Biochemist: The site on this GGDEF domain-containing protein from Stomatobaculum mixes arginines with aromatic rings and small alanines. How does a helical minibinder accommodate both charge and grease?

The target sequence is: MRRAAHADAFLKVKNRNAMEAHRRALMKRNAPRSVGVVYLDLNGLKQTNDRYGHKAGDRLLQRAVNFFAAYFPREHIYRAGGDEFVILESGLQEASFSARVRNLRKALKAHTAPQAAMGAAWRAREGLIQEALDEADAEMYRDKNGAGRFRGTKKQKQI

The starting binder, 63 residues long, is: MLTTREILATPIYVVATAIAEVDDAITDVRKETGDEEIVAELQEVKAELEGILARLQELYERA

In silico complex, binder last:
Amino acid sequence: MRRAAHADAFLKVKNRNAMEAHRRALMKRNAPRSVGVVYLDLNGLKQTNDRYGHKAGDRLLQRAVNFFAAYFPREHIYRAGGDEFVILESGLQEASFSARVRNLRKALKAHTAPQAAMGAAWRAREGLIQEALDEADAEMYRDKNGAGRFRGTKKQKQI
Amino acid sequence: MLTTREILATPIYVVATAIAEVDDAITDVRKETGDEEIVAELQEVKAELEGILARLQELYERA
Repeated sequence: MRRAAHADAFLKVKNRNAMEAHRRALMKRNAPRSVGVVYLDLNGLKQTNDRYGHKAGDRLLQRAVNFFAAYFPREHIYRAGGDEFVILESGLQEASFSARVRNLRKALKAHTAPQAAMGAAWRAREGLIQEALDEADAEMYRDKNGAGRFRGTKKQKQI
Repeated sequence: MLTTREILATPIYVVATAIAEVDDAITDVRKETGDEEIVAELQEVKAELEGILARLQELYERA
């Protein structure tokens, strides 16, 4: 039960189980309706939890979710892991999805924004949601390492 | 093109982050120095920032 006097204390984030159920439903239905995926990986959660406790880490998560929610509806945001979020959009045209992605990506580059890595992908059909998730995840991973290091801990590759 | 809510996202995040930094400072001052007079002053600063945040959130909700 929420306290009635706290307008700022709403953590309305769907969880990983909800995300997986949604993914499976989209794959089964496979309607000719688009899906857009944004993957986000928030920096600094472990350090905040370790130094200031889990309540402080929860507030960091809440601040980040509130920031993301300005760009995509909060009800489309899922917490996929401890510091990972996934946004699932259905029915948004590619140009409209891309514009929101550009706005969020540009905003996240500022030092005054949440420090997060980001990836995104769009598909024309619901059944392609796993492809979109995989592409967005891969782009997020590259963004996470893109601050001057694409091959950070990478071993030598054989051809 | 940015929406009003997208524009407000940054100042809201900045003020909310400042509140968190003041909380962290209160924790650190207590642990490292024990200066309870400074802690009391920082708690007042936090309360003022919370008022500012509430006003920004009201604007965001109307947008």

Structural biologist: Mostly through its first helix. Binder Tyr13 lies among target Arg63, Phe67, Thr112, Ala113 and Pro114, while binder Asp28 pairs with target Arg51. Every structure and outcome here is computed, and none rests on a measured affinity. Each mutant is compared with the parent, meaning the best design so far.

Biochemist: What does E6M do, in the binder's first helix?

Structural biologist: Computed binding goes up. Glu6 rests against target Tyr71 and hydrogen-bonds to target Asn103; methionine keeps the ring contact and gives up the hydrogen bond. An uncharged side chain probably suits this spot because partly burying a carboxylate costs hydration. This mutant becomes the parent.

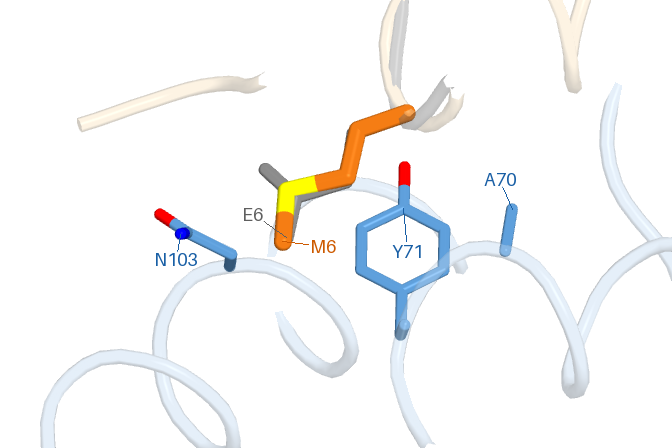
E6M, with the old side chain in gray, the new one in orange, and target Ala70, Tyr71 and Asn103 in blue. In every panel, a dashed line is a polar contact in that particular model; the discussion ignores those that don't recur across predictions.

Biochemist: And A9F, a turn along that helix?

Structural biologist: Predicted affinity is far lower. Ala9 sits against target Phe67, whereas the phenylalanine meets target Tyr71, Phe72, Pro73 and Arg100, with the binder in a different pose. I infer that the original arrangement has no room for a ring. Ala9 stays.

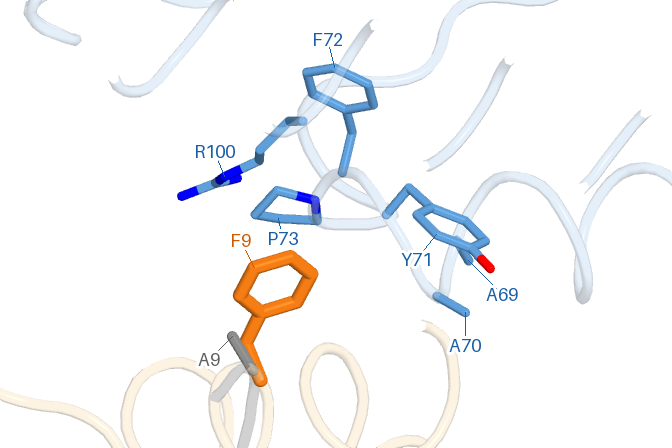
A9F, with the old binder laid onto the new pose, near target Tyr71, Phe72, Pro73 and Arg100.

Biochemist: What about T17E, midway along the first helix?

Structural biologist: Computed binding goes down sharply. Thr17 hydrogen-bonds to target Arg63, but with glutamate the complex cannot be modelled reliably. An acid beside arginine sounds attractive, though a longer, charged side chain may not fit where threonine does. Without a dependable structure that remains a guess. Thr17 is kept.

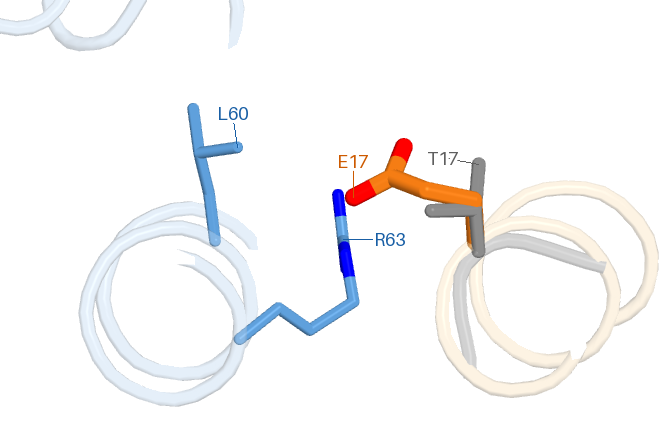
T17E, with the mutant laid onto the earlier design's pose, near target Leu60 and Arg63.

Biochemist: Suppose position 6 shrinks, with M6A?

Structural biologist: Predicted affinity is about the same. Alanine still reaches target Tyr71, as methionine does. That suggests the earlier gain owes more to removing glutamate than to anything special about methionine's length or sulfur. The parent keeps Met6.

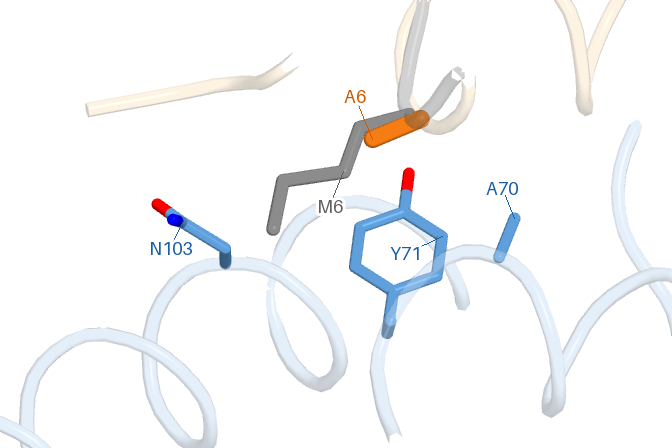
M6A beside target Ala70, Tyr71 and Asn103.

Biochemist: How does Y60L fare, in the second helix?

Structural biologist: Computed binding holds level. Tyr60 leans on target Ala70, while leucine finds no lasting partner on the target. The contact between ring and methyl group therefore seems dispensable. With nothing gained, Tyr60 remains.

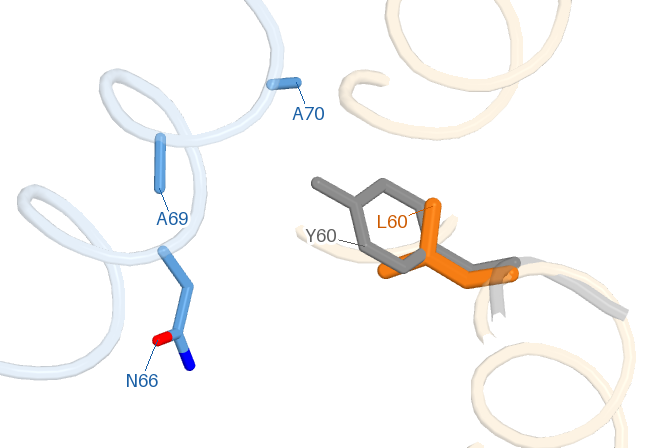
Y60L near target Asn66, Ala69 and Ala70.

Biochemist: Back in the first helix, what comes of A16D?

Structural biologist: Predicted affinity is higher. Ala16 simply lies against target Arg63. Aspartate preserves that contact and adds a salt bridge to target Arg59. A short acid plausibly suits this positive patch, supplying opposite charge with little extra bulk. Asp16 joins Met6 in the parent.

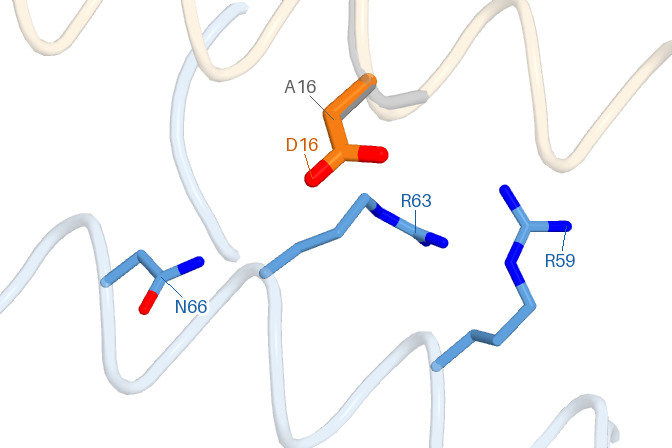
A16D with target Arg59, Arg63 and Asn66.

Biochemist: What happens with an aromatic at position 6, M6F?

Structural biologist: Computed binding goes down a long way. Where methionine contacts target Tyr71, phenylalanine also presses against Ala70 and Asn103, and binder Leu2 loses its own contact with that asparagine. The rigid ring may crowd this end of the interface, so touching more residues need not mean fitting better. Met6 stays.

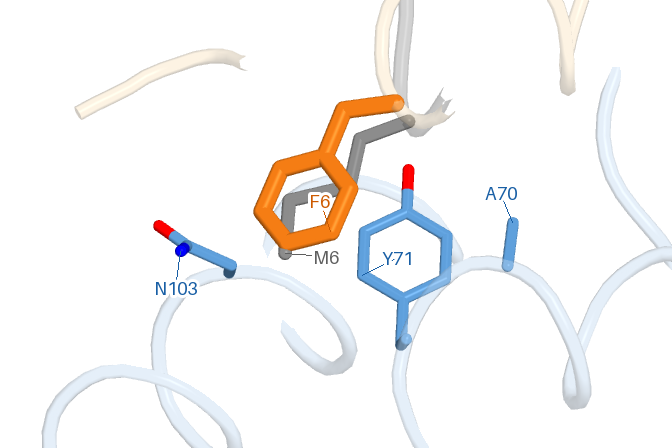
M6F among target Ala70, Tyr71 and Asn103.

Biochemist: And Y60H in the second helix?

Structural biologist: Here predicted affinity is lower. Histidine only grazes target Ala70, which tyrosine rests against, and binder Met6 picks up a contact with target Asn103. Leucine gives up the Ala70 contact without penalty, so the contacts don't explain this drop. The parent retains Tyr60.

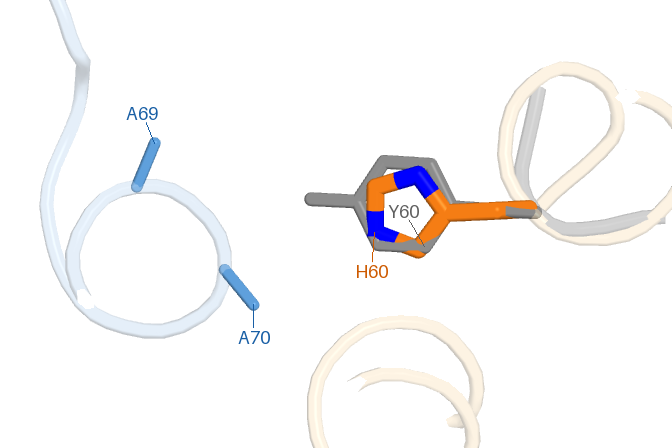
Y60H near target Ala69 and Ala70.

Biochemist: What is the effect of D24Y, farther down the first helix?

Structural biologist: Computed binding goes up. Both the aspartate and the tyrosine lie against target Tyr52, so the partner is unchanged and the difference is chemical. A broad aromatic face probably covers that ring better than a small carboxylate that prefers water. Tyr24 is carried forward with Met6 and Asp16.

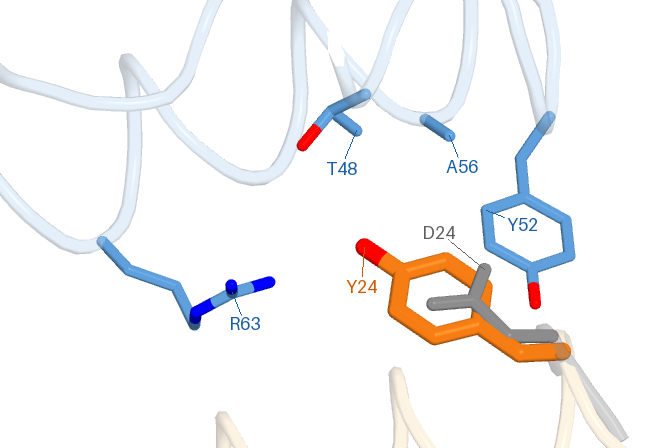
D24Y with target Thr48, Tyr52, Ala56 and Arg63.

Biochemist: How about K46I, in the second helix?

Structural biologist: Predicted affinity hardly moves. Lys46 puts a positive charge near target Arg59, and isoleucine removes it without making a stable contact of its own. However, binder Asp16 loses its salt bridge to that arginine. Relief from repulsion and loss of the bridge might cancel, or both might be minor. Lys46 remains.

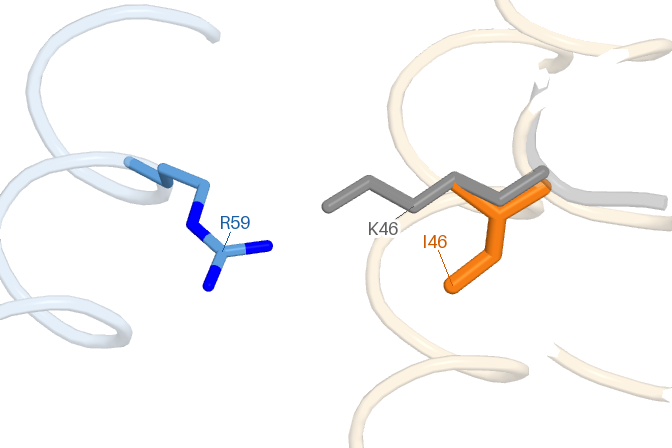
K46I near target Arg59.

Biochemist: What does R5L do, near the start of the first helix?

Structural biologist: It leaves computed binding essentially unchanged. Arginine and leucine each just brush target Ala70. The position appears too peripheral for a swap from charged to hydrophobic to matter, and the parent keeps Arg5.

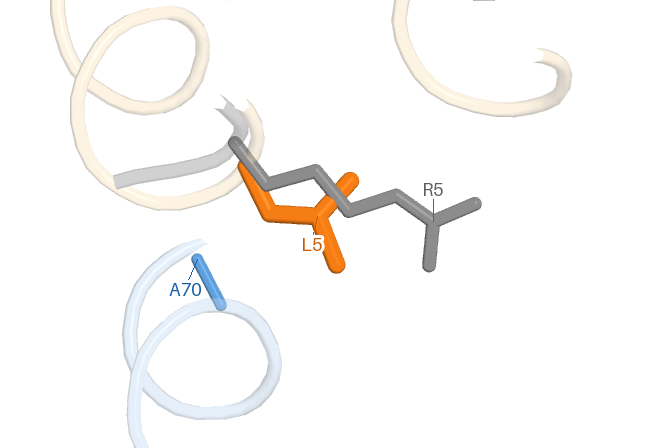
R5L beside target Ala70.

Biochemist: And reversing a charge, with K46E?

Structural biologist: Predicted affinity stays about where it is. The like-charge approach to target Arg59 disappears, but glutamate forms no persistent contact, and a salt bridge between binder Asp23 and Arg59 is lost. Positive, neutral and negative residues perform alike at position 46, suggesting its charge has little net effect. Lys46 stays.

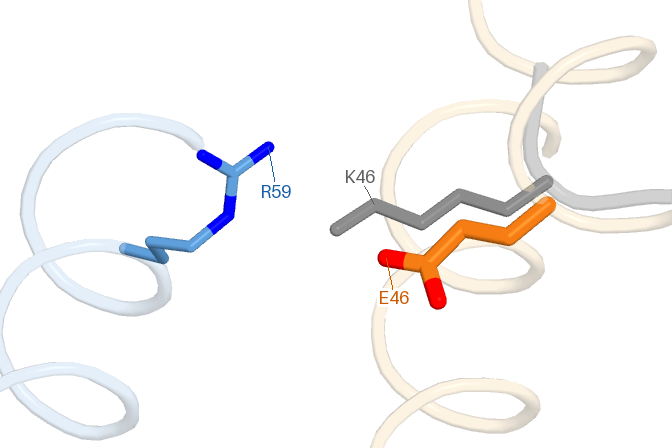
K46E near target Arg59.

Biochemist: What about I19Y, in the middle of the first helix?

Structural biologist: There is no appreciable change in computed binding. Ile19 skims target Arg59, and tyrosine settles against it more fully. Meanwhile that arginine loses both its favorable pairing with binder Asp23 and its unfavorable closeness to binder Lys46. This looks like an even exchange of neighbors, and Ile19 is retained.

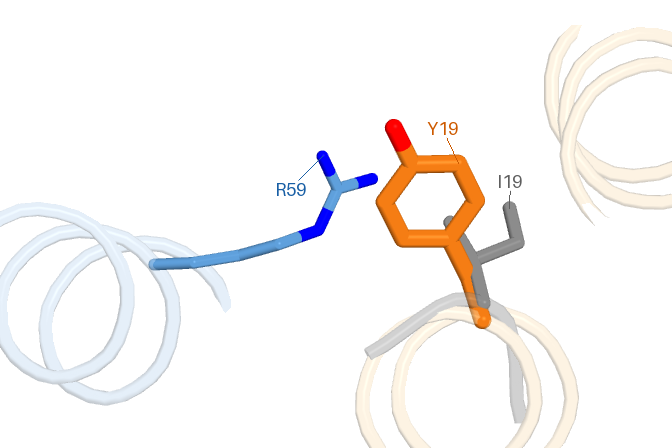
I19Y beside target Arg59.

Biochemist: D16E adds a single methylene. What follows?

Structural biologist: Predicted affinity is much lower. Glutamate still touches target Arg63 but lacks aspartate's salt bridge to Arg59, and the binder shifts. Binder Thr17 loses its hydrogen bond to Arg63, Asp23 its bridge to Arg59, and Asp28 its snug contact with target Tyr52. Since the charge is identical, the extra length presumably disturbs how the helix sits. Asp16 stays.

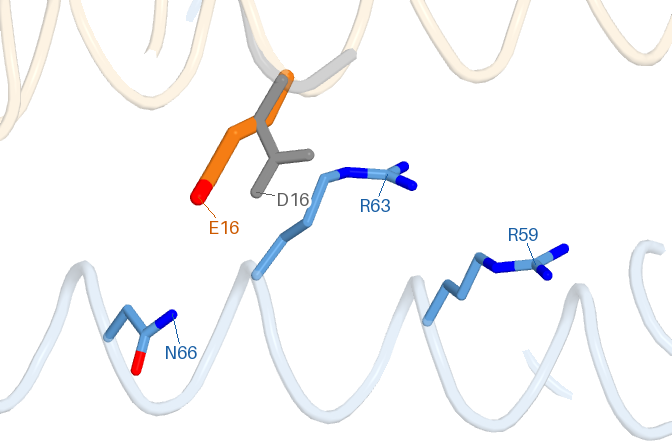
D16E with target Arg59, Arg63 and Asn66.

Biochemist: What happens with D28Q, late in the first helix?

Structural biologist: Computed binding goes down. Asp28 forms a salt bridge with target Arg51, and both hydrogen-bonds to and nestles against target Tyr52. Glutamine sustains none of this, and binder Thr27 also leaves Tyr52. Binder Ala20 now meets target Arg59 and Lys46 is no longer close to it, but these changes apparently cannot replace the acid's anchoring role. Asp28 is kept.

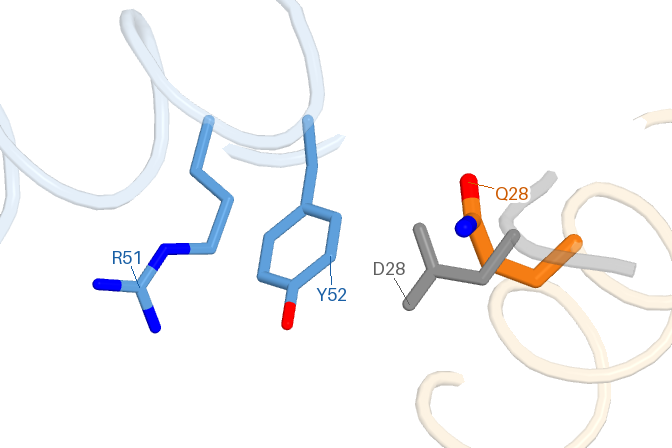
D28Q near target Arg51 and Tyr52.

Biochemist: And a smaller residue at position 19, I19V?

Structural biologist: Predicted affinity is much the same. Valine makes firmer contact with target Arg59 than isoleucine does, and binder Lys46 no longer sits close to that arginine. With valine and tyrosine both tolerated, size seems to matter little here. Ile19 remains.

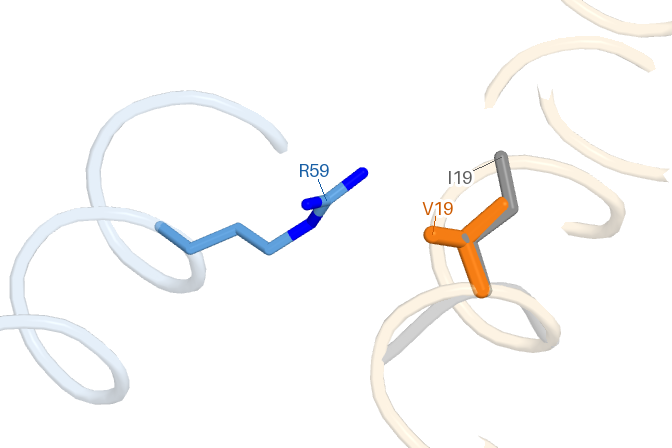
I19V beside target Arg59.

Biochemist: How does M6Q compare with the parent?

Structural biologist: Computed binding is roughly level. Glutamine keeps methionine's contact with target Tyr71, adds one with Ala70, and hydrogen-bonds to that alanine's backbone. The bond may merely repay the cost of taking an amide out of water. Position 6 thus seems to accept polarity if it comes without charge or a bulky ring. Met6 stays.

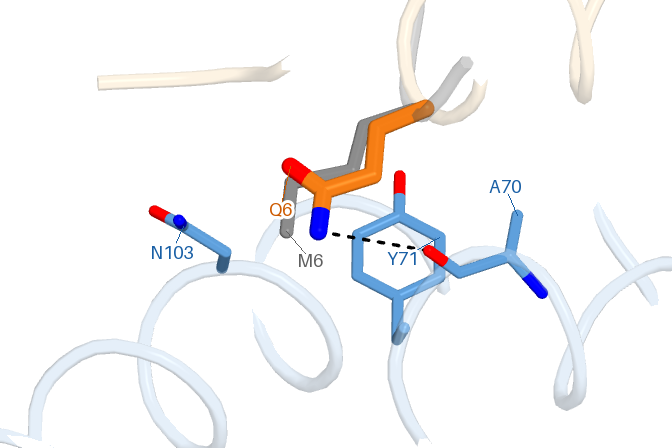
M6Q with target Ala70, Tyr71 and Asn103.

Biochemist: What comes of V14H, in the first helix?

Structural biologist: Predicted affinity is lower by a wide margin. Val14 rests on Thr112 in a target loop. Histidine keeps that contact and adds a hydrogen bond to the threonine's backbone, while binder Lys46 ends up farther from target Arg59. None of that accounts for the loss, though a larger, polar ring could fit poorly against the loop. Val14 is retained.

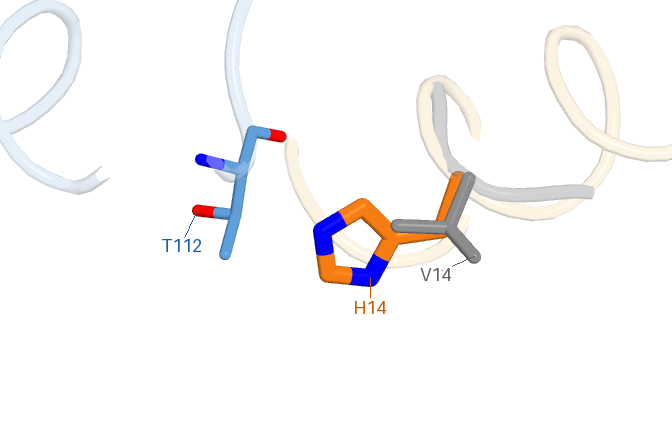
V14H beside target Thr112.

Biochemist: And A9Y, early in the same helix?

Structural biologist: Computed binding goes down steeply. Tyrosine keeps alanine's contact with target Phe67 and spreads onto Asn66 and Ala70. Both aromatic substitutions here fare badly, which suggests that the helix needs a small residue to lie close to the target. Ala9 stays.

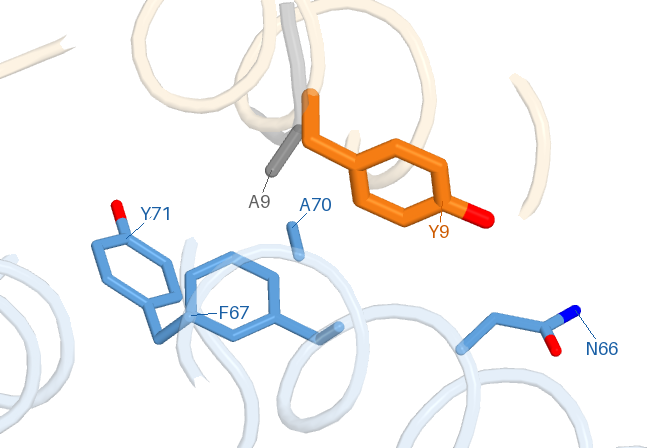
A9Y among target Asn66, Phe67, Ala70 and Tyr71.

Biochemist: Which design comes out best overall?

Structural biologist: The one carrying E6M, A16D and D24Y. Its predicted affinity is far higher than the starting binder's, and its interface is modelled with confidence.

Its sequence is: MLTTRMILATPIYVVDTAIAEVDYAITDVRKETGDEEIVAELQEVKAELEGILARLQELYERA

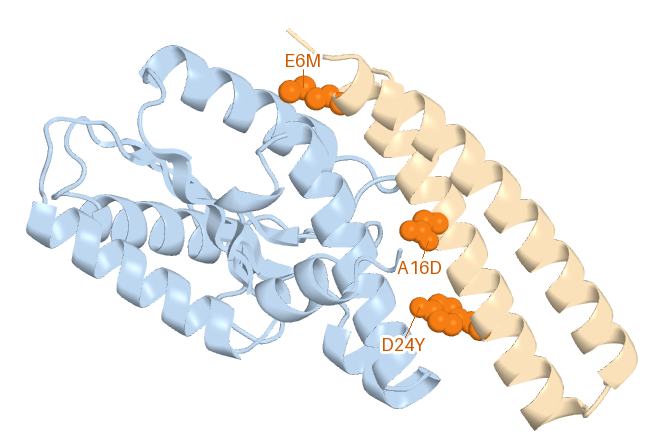
The final complex, with the target in pale blue, the binder in pale orange, and side chains that differ from the start as orange spheres.

Biochemist: So what does this target want from a binder?

Structural biologist: The predictions favor a closely seated first helix, with short acids facing the target's arginines and uncharged side chains against its aromatic patches. On the binder, that means Asp16 for target Arg59, Thr17 for Arg63, and Asp28 for Arg51 and Tyr52. Binder position 24 prefers tyrosine to aspartate against Tyr52, and position 6 takes methionine, alanine or glutamine against Tyr71. Small Ala9 suits target Phe67, and compact Val14 suits target Thr112. Binder Tyr13 sits at the center of the interface, although no mutant tests it.

Binder positions 5, 19 and 46 tolerate the substitutions tried, and position 60 accepts leucine but does worse with histidine. The predictions argue against aromatic rings at 6, 9 and 14, glutamate at 6, 16 and 17, and replacing the acid at 28 with glutamine.